The target is methylated-DNA--[protein]-cysteine S-methyltransferase.

Target sequence: MNNLRNKVLKLTSGIPKGNITTYKILAEKLGTKAYRAVGTALKNNPTPIIIPCHRVVKSNGELGEFSSKVYKKEDLLREEGIEIKNNRIVDFKEKLYRF

Starting nanobody, numbered sequentially along the chain: EVQLVESGGGVVQPGGSLRLSCAASGFTFSDSFMSWVRQAPGKGPEWVSSIFTDGSFKLYADSVKGRFTISRDNSKNTLYLQMNSLRPEDTALYYCARDHVPLLPILKNYSSQGTLVTVSS

Predicted structure:
Amino acid sequence: MNNLRNKVLKLTSGIPKGNITTYKILAEKLGTKAYRAVGTALKNNPTPIIIPCHRVVKSNGELGEFSSKVYKKEDLLREEGIEIKNNRIVDFKEKLYRF
Amino acid sequence: EVQLVESGGGVVQPGGSLRLSCAASGFTFSDSFMSWVRQAPGKGPEWVSSIFTDGSFKLYADSVKGRFTISRDNSKNTLYLQMNSLRPEDTALYYCARDHVPLLPILKNYSSQGTLVTVSS
């Protein structure tokens, strides 16, 4: 439990500002198909923004859930230069980061 | 009861060093993410550094990267911050925090007194 959470959060800390990745890419990089557990680790991120869990979205470009009660995921992404329409990342392929 | 007690602050000249400690009790320290947060006079709280439960990964604000080192000793329930090459802008009241670090305007959620660091010539 702590091992997977730490690995997810460590990998997430490397996503550059202005880019996004997906839950699937994270899970694949970690050698797991436990997509729900990856999502849970991101929900339980103790330091949102600092560990940029807002930069992790669904494979279809939809934003997904976010762990901060103070900030909205779309607002953080827009501040980083990422456009969002209808709860989806605009230019998804261009913004996509692979580890 | 959860208690976090900071110590090791003081007055130091620019370029000097200090080592802060945070003694933790009332919870399973080794299961908690730990952080240092500081608040300069007249400013809001600023996140400084965080460390994973087992010490395997450490995070730093850009303003302190390369100068400060966070560490923990889970056998002693103690969090540390080694501060080197101190600057006047590092002057602040320093707090440790467990698990959640709400960055802006939530300093009121810290139940400890913190430890004061003053960097001045």

Every structure and change in binding described here is predicted by computation, not measured.

## Mutant F33S

F33S is predicted to bind worse than the starting sequence, which remains the parent. The binder's Phe33 rests against Pro46 in a target loop, and with serine in its place the complex cannot be modelled with confidence. Aromatic rings pair well with proline, and a small polar side chain probably cannot cover the same surface.

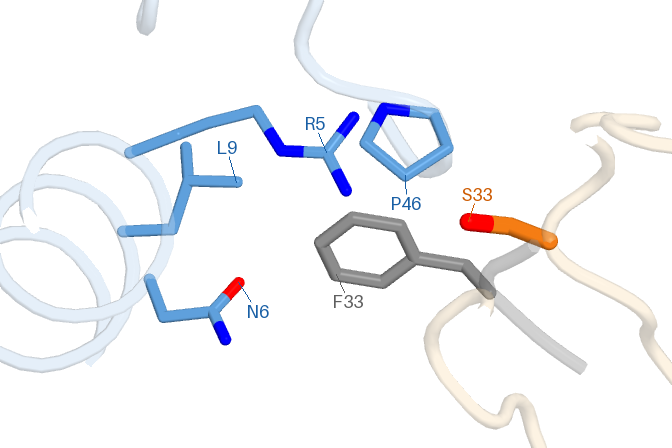
F33S is shown with the old side chain in gray, the new one in orange, and target residues Arg5, Asn6, Leu9 and Pro46 in blue. Dashes in these pictures mark polar contacts in a single prediction; a bond that most other predictions lack is treated as absent in the text.

## Mutant F52N

F52N also weakens predicted binding and is dropped. The binder's Phe52 lies across Asn6, Leu9 and Lys10 of a target helix and reaches the target's loop residue Ile51. The asparagine mutant has no reliable placement, which suggests that a short amide is a poor substitute for a nonpolar ring spanning helix and loop.

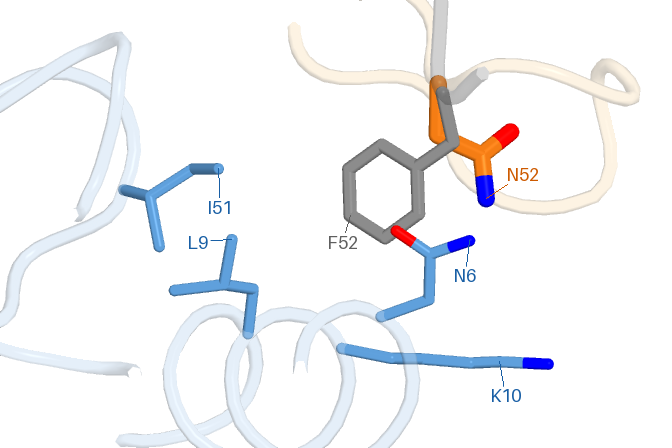
F52N is shown with target residues Asn6, Leu9, Lys10 and Ile51.

## Mutant F57D

With F57D, the nanobody is predicted to bind worse, so the parent sequence stands. The binder's Phe57 contacts target Lys10 and Ser13. Aspartate could in principle pair with that lysine, but no dependable complex emerges. A short, charged side chain may be costly to shield from water here, though this mutant alone cannot separate that effect from loss of the ring.

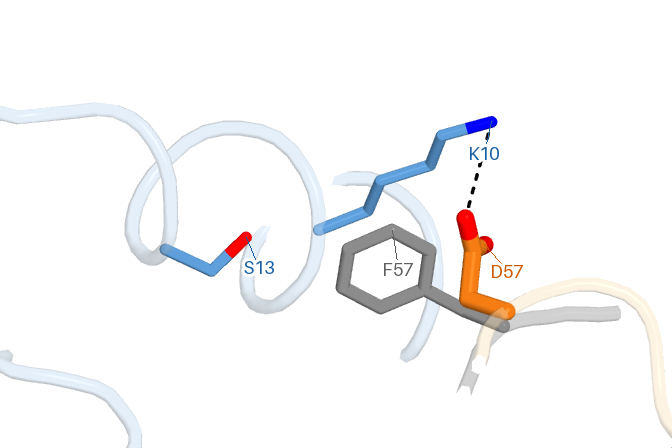
F57D appears beside target Lys10 and Ser13.

## Mutant H100F

H100F is predicted to bind better and becomes the parent sequence. The binder's His100 only grazes target Pro46, while phenylalanine brushes target Pro46, Thr47, Pro48 and Ile50, still lightly.

The firmer gains are next door. Binder Val101 now packs against target Pro48, and binder Pro102 meets target Ile50 and forms a backbone hydrogen bond to target Tyr71. Binder Phe57 loses its contact with target Ser13. The less polar ring may help by settling the binder's loop against this proline-rich surface.

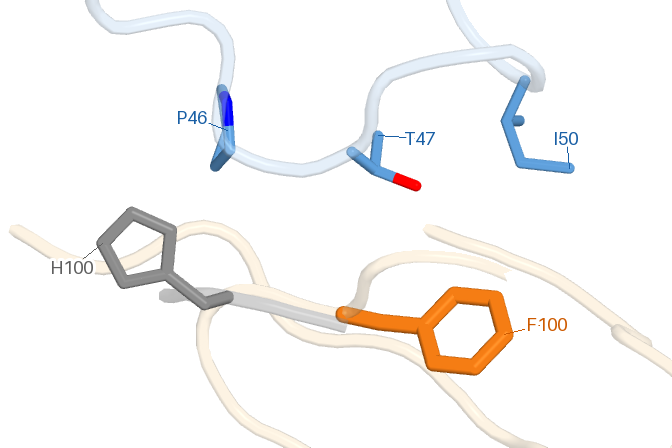
H100F is shown with target Pro46, Thr47 and Ile50.

## Mutant S56E/V101K/I106L

S56E/V101K/I106L is predicted to bind about as well as the parent sequence and is not kept. Binder positions 56 and 106 make no lasting target contact before or after. At position 101, valine's packing against target Pro48 gives way to a hydrogen bond from lysine to the backbone of target Pro46, and binder Phe57 regains target Ser13. These changes may offset one another.

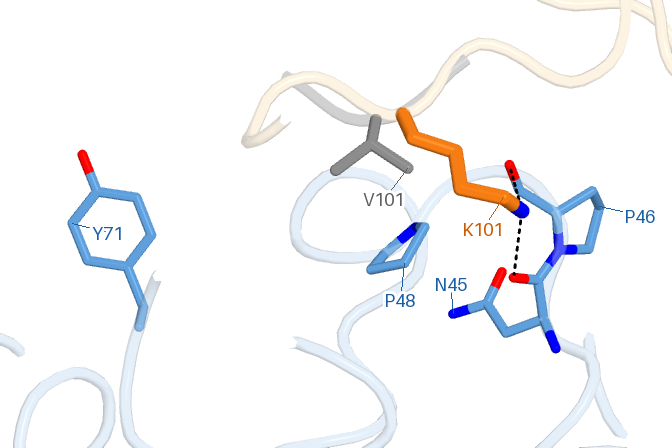
The V101K substitution is shown with target Asn45, Pro46, Pro48 and Tyr71.

## Mutant S56E

On its own, S56E leaves predicted binding essentially unchanged, and the parent sequence stays. Neither serine nor glutamate holds a steady contact with the target. Binder Phe57 again picks up target Ser13, so that contact appears to be worth little.

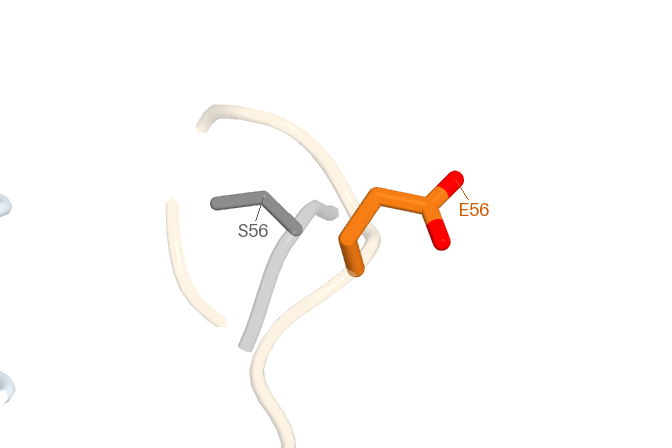
S56E is shown with no target residue near enough to draw.

## Mutant D31Q

D31Q makes no appreciable difference to predicted binding and is set aside. The binder's Asp31 skims target Arg5, whereas glutamine finds no regular partner. The opposite charges form no salt bridge in the parent sequence, which probably explains why the acid is dispensable.

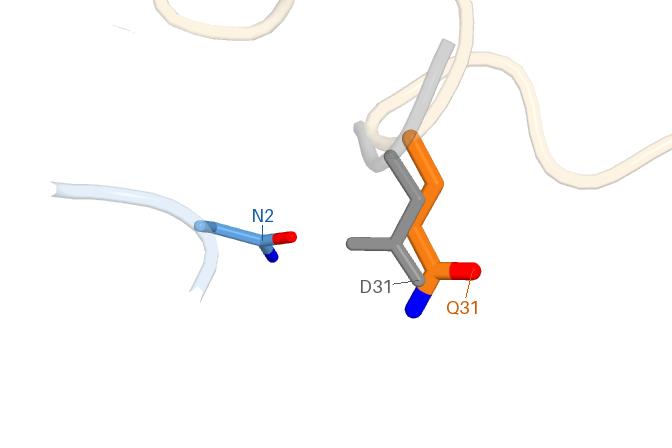
D31Q is shown with target Asn2.

## Mutant D54S

D54S is predicted to bind much worse and is discarded. The binder's Asp54 makes only glancing contact with target Asn6, yet the serine mutant cannot be placed confidently on the target. The contacts do not explain so large a loss.

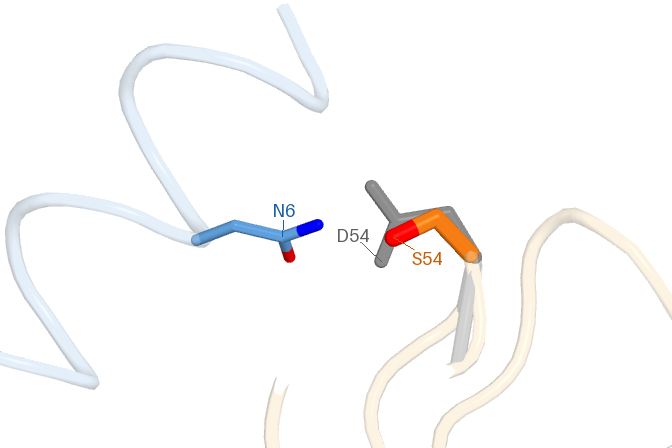
D54S is overlaid on the pose of the parent sequence, beside target Asn6.

## Mutant S50L

S50L is predicted to bind much better and is carried forward. The binder's Ser50 has no stable target contact, but leucine reaches target Ile51. Binder Phe33 also gains target Asn6, while binder Leu59 shifts from target Ile51 to Ser13. The likely explanation is that a longer, hydrophobic side chain fills space beside the target's isoleucine that serine leaves open.

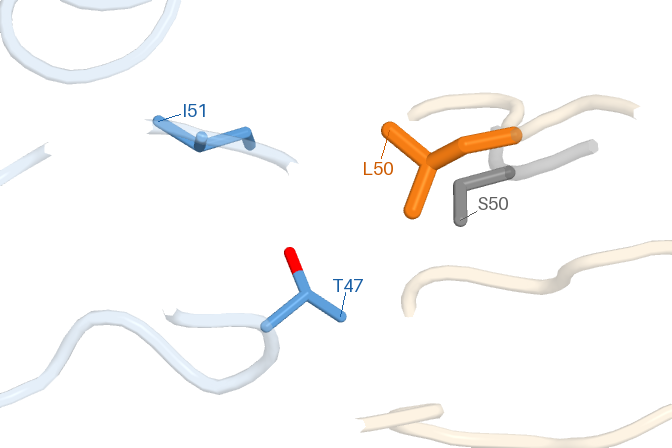
S50L appears with target Thr47 and Ile51.

## Mutant T53D/S56E/I106L

Predicted binding improves with T53D/S56E/I106L, and all three substitutions enter the parent sequence. The binder's Thr53 hydrogen-bonds to target Asn6. Aspartate keeps that bond and adds a salt bridge to target Arg5. Binder Phe33 extends onto target Arg5 and Thr47, and binder Asp54 gains a hydrogen bond to target Asn6.

Binder positions 56 and 106 still have no steady target contact, and their substitutions appeared earlier in neutral mutants. The new charge pair is therefore a plausible source of the gain, but T53D is not tested alone, so the result belongs to the combination.

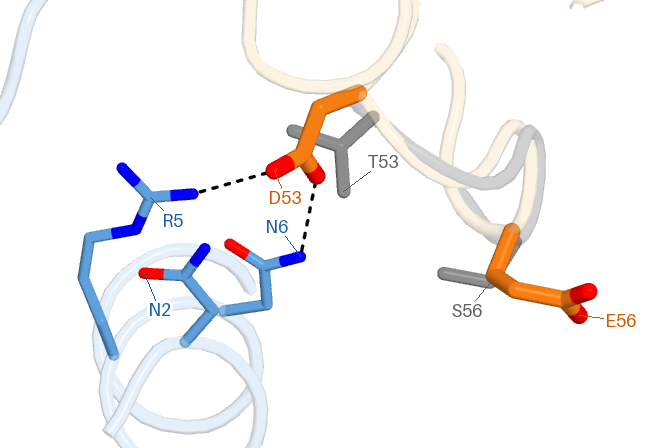
T53D and S56E are shown with target Asn2, Arg5 and Asn6.

## Mutant L104V

The L104V mutant is predicted to bind on a par with the parent sequence and is not adopted. Leucine and valine both lie against target Val70. This nonpolar contact seems to tolerate a side chain one carbon shorter.

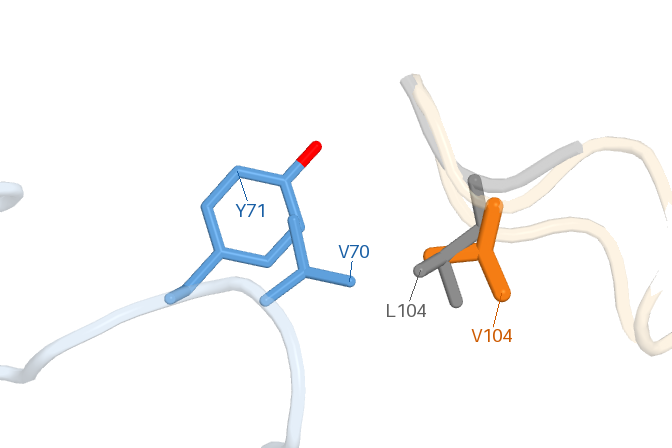
L104V is shown beside target Val70 and Tyr71.

## Mutant F52H

F52H is predicted to bind far worse, so phenylalanine stays. Where the binder's Phe52 covers target Asn6, Leu9, Lys10 and Ile51, histidine retains only Lys10 and hydrogen-bonds to target Ser13. Binder Phe33 also loses target Arg5, Pro46 and Thr47.

New contacts do form: a backbone hydrogen bond from binder Asp31 to target Asn6, a salt bridge from binder Asp54 to target Lys10, and packing of binder Leu50 against target Thr47. They apparently cannot replace the lost packing. Together with F52N, this suggests that position 52 needs a hydrophobic face, which a polar ring does not supply.

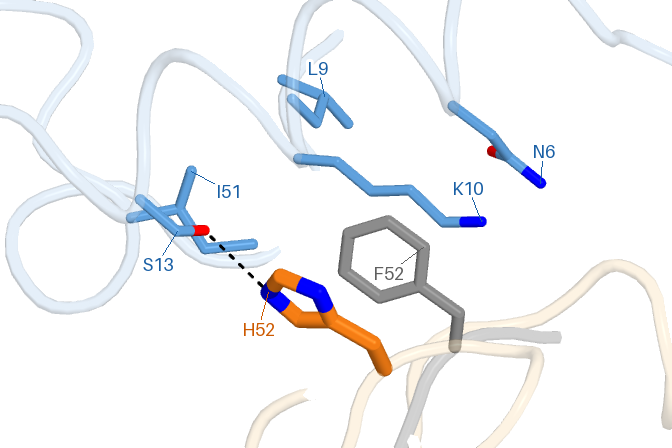
F52H is shown with target Asn6, Leu9, Lys10, Ser13 and Ile51.

## Mutant D54G/F57Y/V101A

For D54G/F57Y/V101A, predicted binding is about the same, and the parent sequence is retained. Binder Gly54 lacks the aspartate's hydrogen bond to target Asn6, but binder Glu56 now makes one. Binder Tyr57 keeps target Lys10 and trades Ser13 for Asn6, while binder Ala101 still touches target Pro48. Binder Leu50 moves from target Ile50 and Ile51 to Thr47, and binder Leu59 takes up target Ile51.

Despite the D54S result, then, aspartate is not always required at position 54. Binder Glu56 may compensate, but the parent sequence and several residues differ between the two tests, so the cause is uncertain.

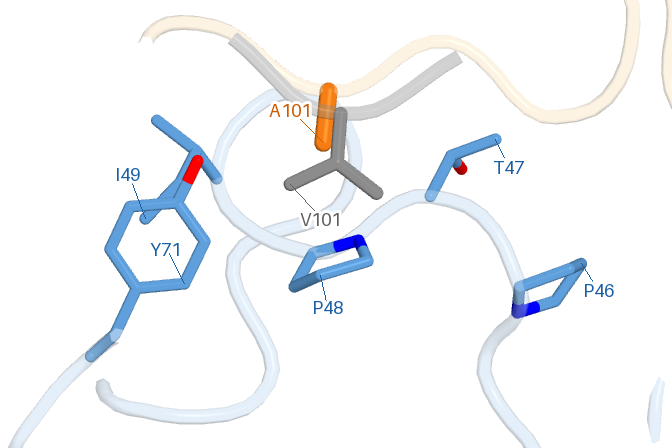
The V101A substitution is shown with target Pro46, Thr47, Pro48, Ile49 and Tyr71.

## Mutant V101T

V101T is predicted to bind neither better nor worse and is not carried forward. Threonine, similar in shape to valine, preserves the packing against target Pro48 and adds a hydrogen bond to its backbone. Binder Leu103 gains target Ile49, but binder Pro102 loses its backbone hydrogen bond to target Tyr71. One bond may simply be exchanged for another of similar value.

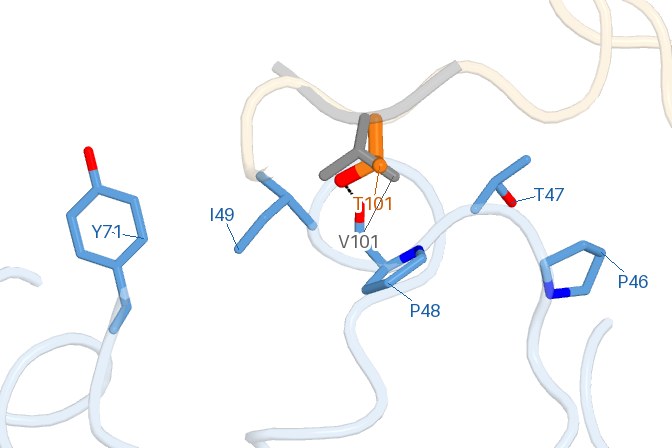
V101T appears with target Pro46, Thr47, Pro48, Ile49 and Tyr71.

## Mutant F33W/D99M/L104F

Predicted binding falls sharply with F33W/D99M/L104F, and none of the three is kept. Binder Trp33 retains the phenylalanine's contacts with target Arg5, Leu9, Pro46 and Ile51 and hydrogen-bonds to Asn6, but loses Thr47. Binder Met99 scarcely reaches target Pro46, against which Asp99 packs. Binder Phe104 meets target Val70, as leucine does.

Nearby, binder Phe52 loses target Leu9 and Ile51, and binder Leu50 exchanges target Ile50 for Thr47. Added bulk may disturb the central hydrophobic packing, though no single substitution can be blamed.

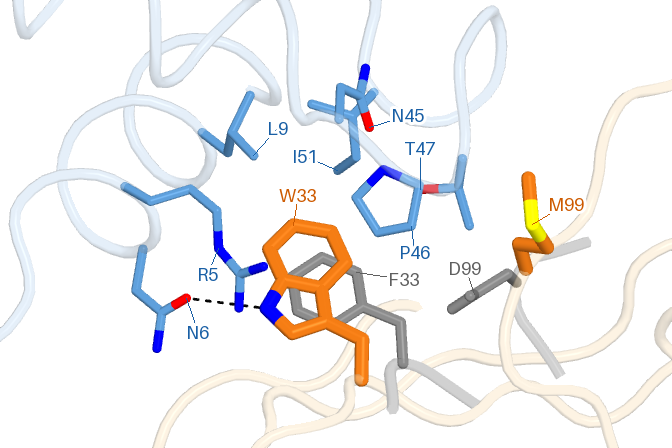
F33W and D99M are shown with target Arg5, Asn6, Leu9, Asn45, Pro46, Thr47 and Ile51.

## Mutant F57A

F57A is predicted to bind much like the parent sequence, which stays in place. Alanine still touches target Lys10 but not Ser13, and binder Leu50 shifts from target Ile51 to Thr47. The ring is dispensable in this background. The earlier loss with F57D may thus reflect the introduced aspartate more than the missing phenylalanine, although that mutant has a different parent sequence.

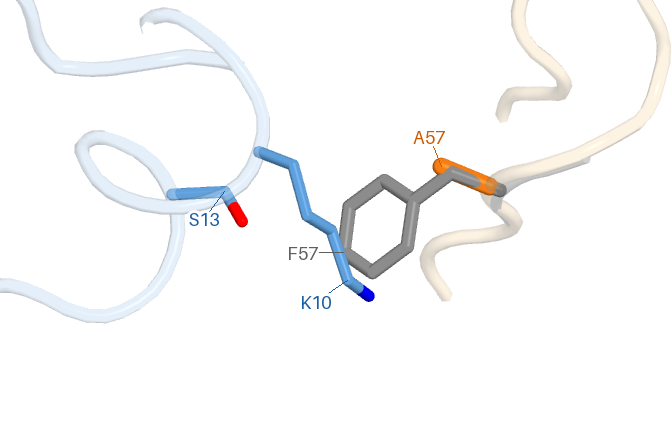
F57A is shown beside target Lys10 and Ser13.

## The resulting design

The best design overall is the one reached with T53D/S56E/I106L. It carries S50L/T53D/S56E/H100F/I106L relative to the starting nanobody, is predicted to bind far better than that sequence, and has a confidently modelled interface.

Final sequence: EVQLVESGGGVVQPGGSLRLSCAASGFTFSDSFMSWVRQAPGKGPEWVSLIFDDGEFKLYADSVKGRFTISRDNSKNTLYLQMNSLRPEDTALYYCARDFVPLLPLLKNYSSQGTLVTVSS

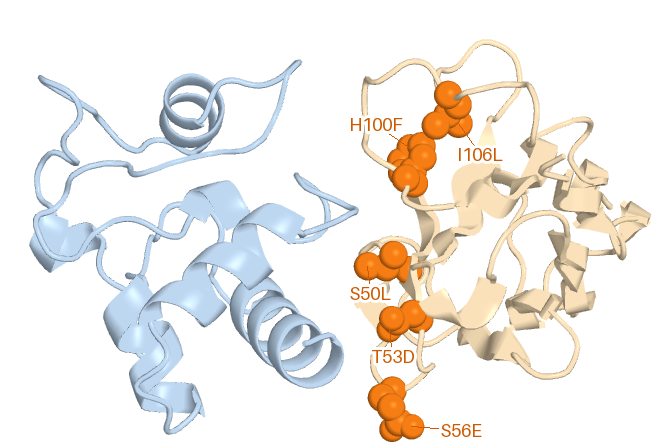
The whole final complex is shown with the target in pale blue, the binder in pale orange, and side chains that differ from the start as orange spheres.

The predictions favor a hydrophobic center spanning the target's helix around Asn6 and Leu9 and its loop from Pro46 to Ile51. On the binder, this means phenylalanine at positions 33 and 52 and leucine at 50, with Trp47 alongside on target Ile50. For the helix's polar side chains, the favored design offers Asp53 and Asp54, both hydrogen-bonded to target Asn6, with the former also paired with target Arg5.

The binder's loop from Asp99 to Leu104 extends the interface over the target's prolines to Val70 and Tyr71. Phenylalanine is favored over histidine at binder position 100, while 101 accepts valine or threonine and 104 accepts leucine or valine. Binder positions 31 and 56 also tolerate the substitutions tried, and 57 can be as small as alanine.

The predictions argue against serine at binder position 33, polar side chains at 52, aspartate at 57, serine at 54, and enlarging 33, 99 and 104 together. They also disfavor extra hydrogen bonds or salt bridges that come at the expense of the packing by the binder's Phe33 and Phe52.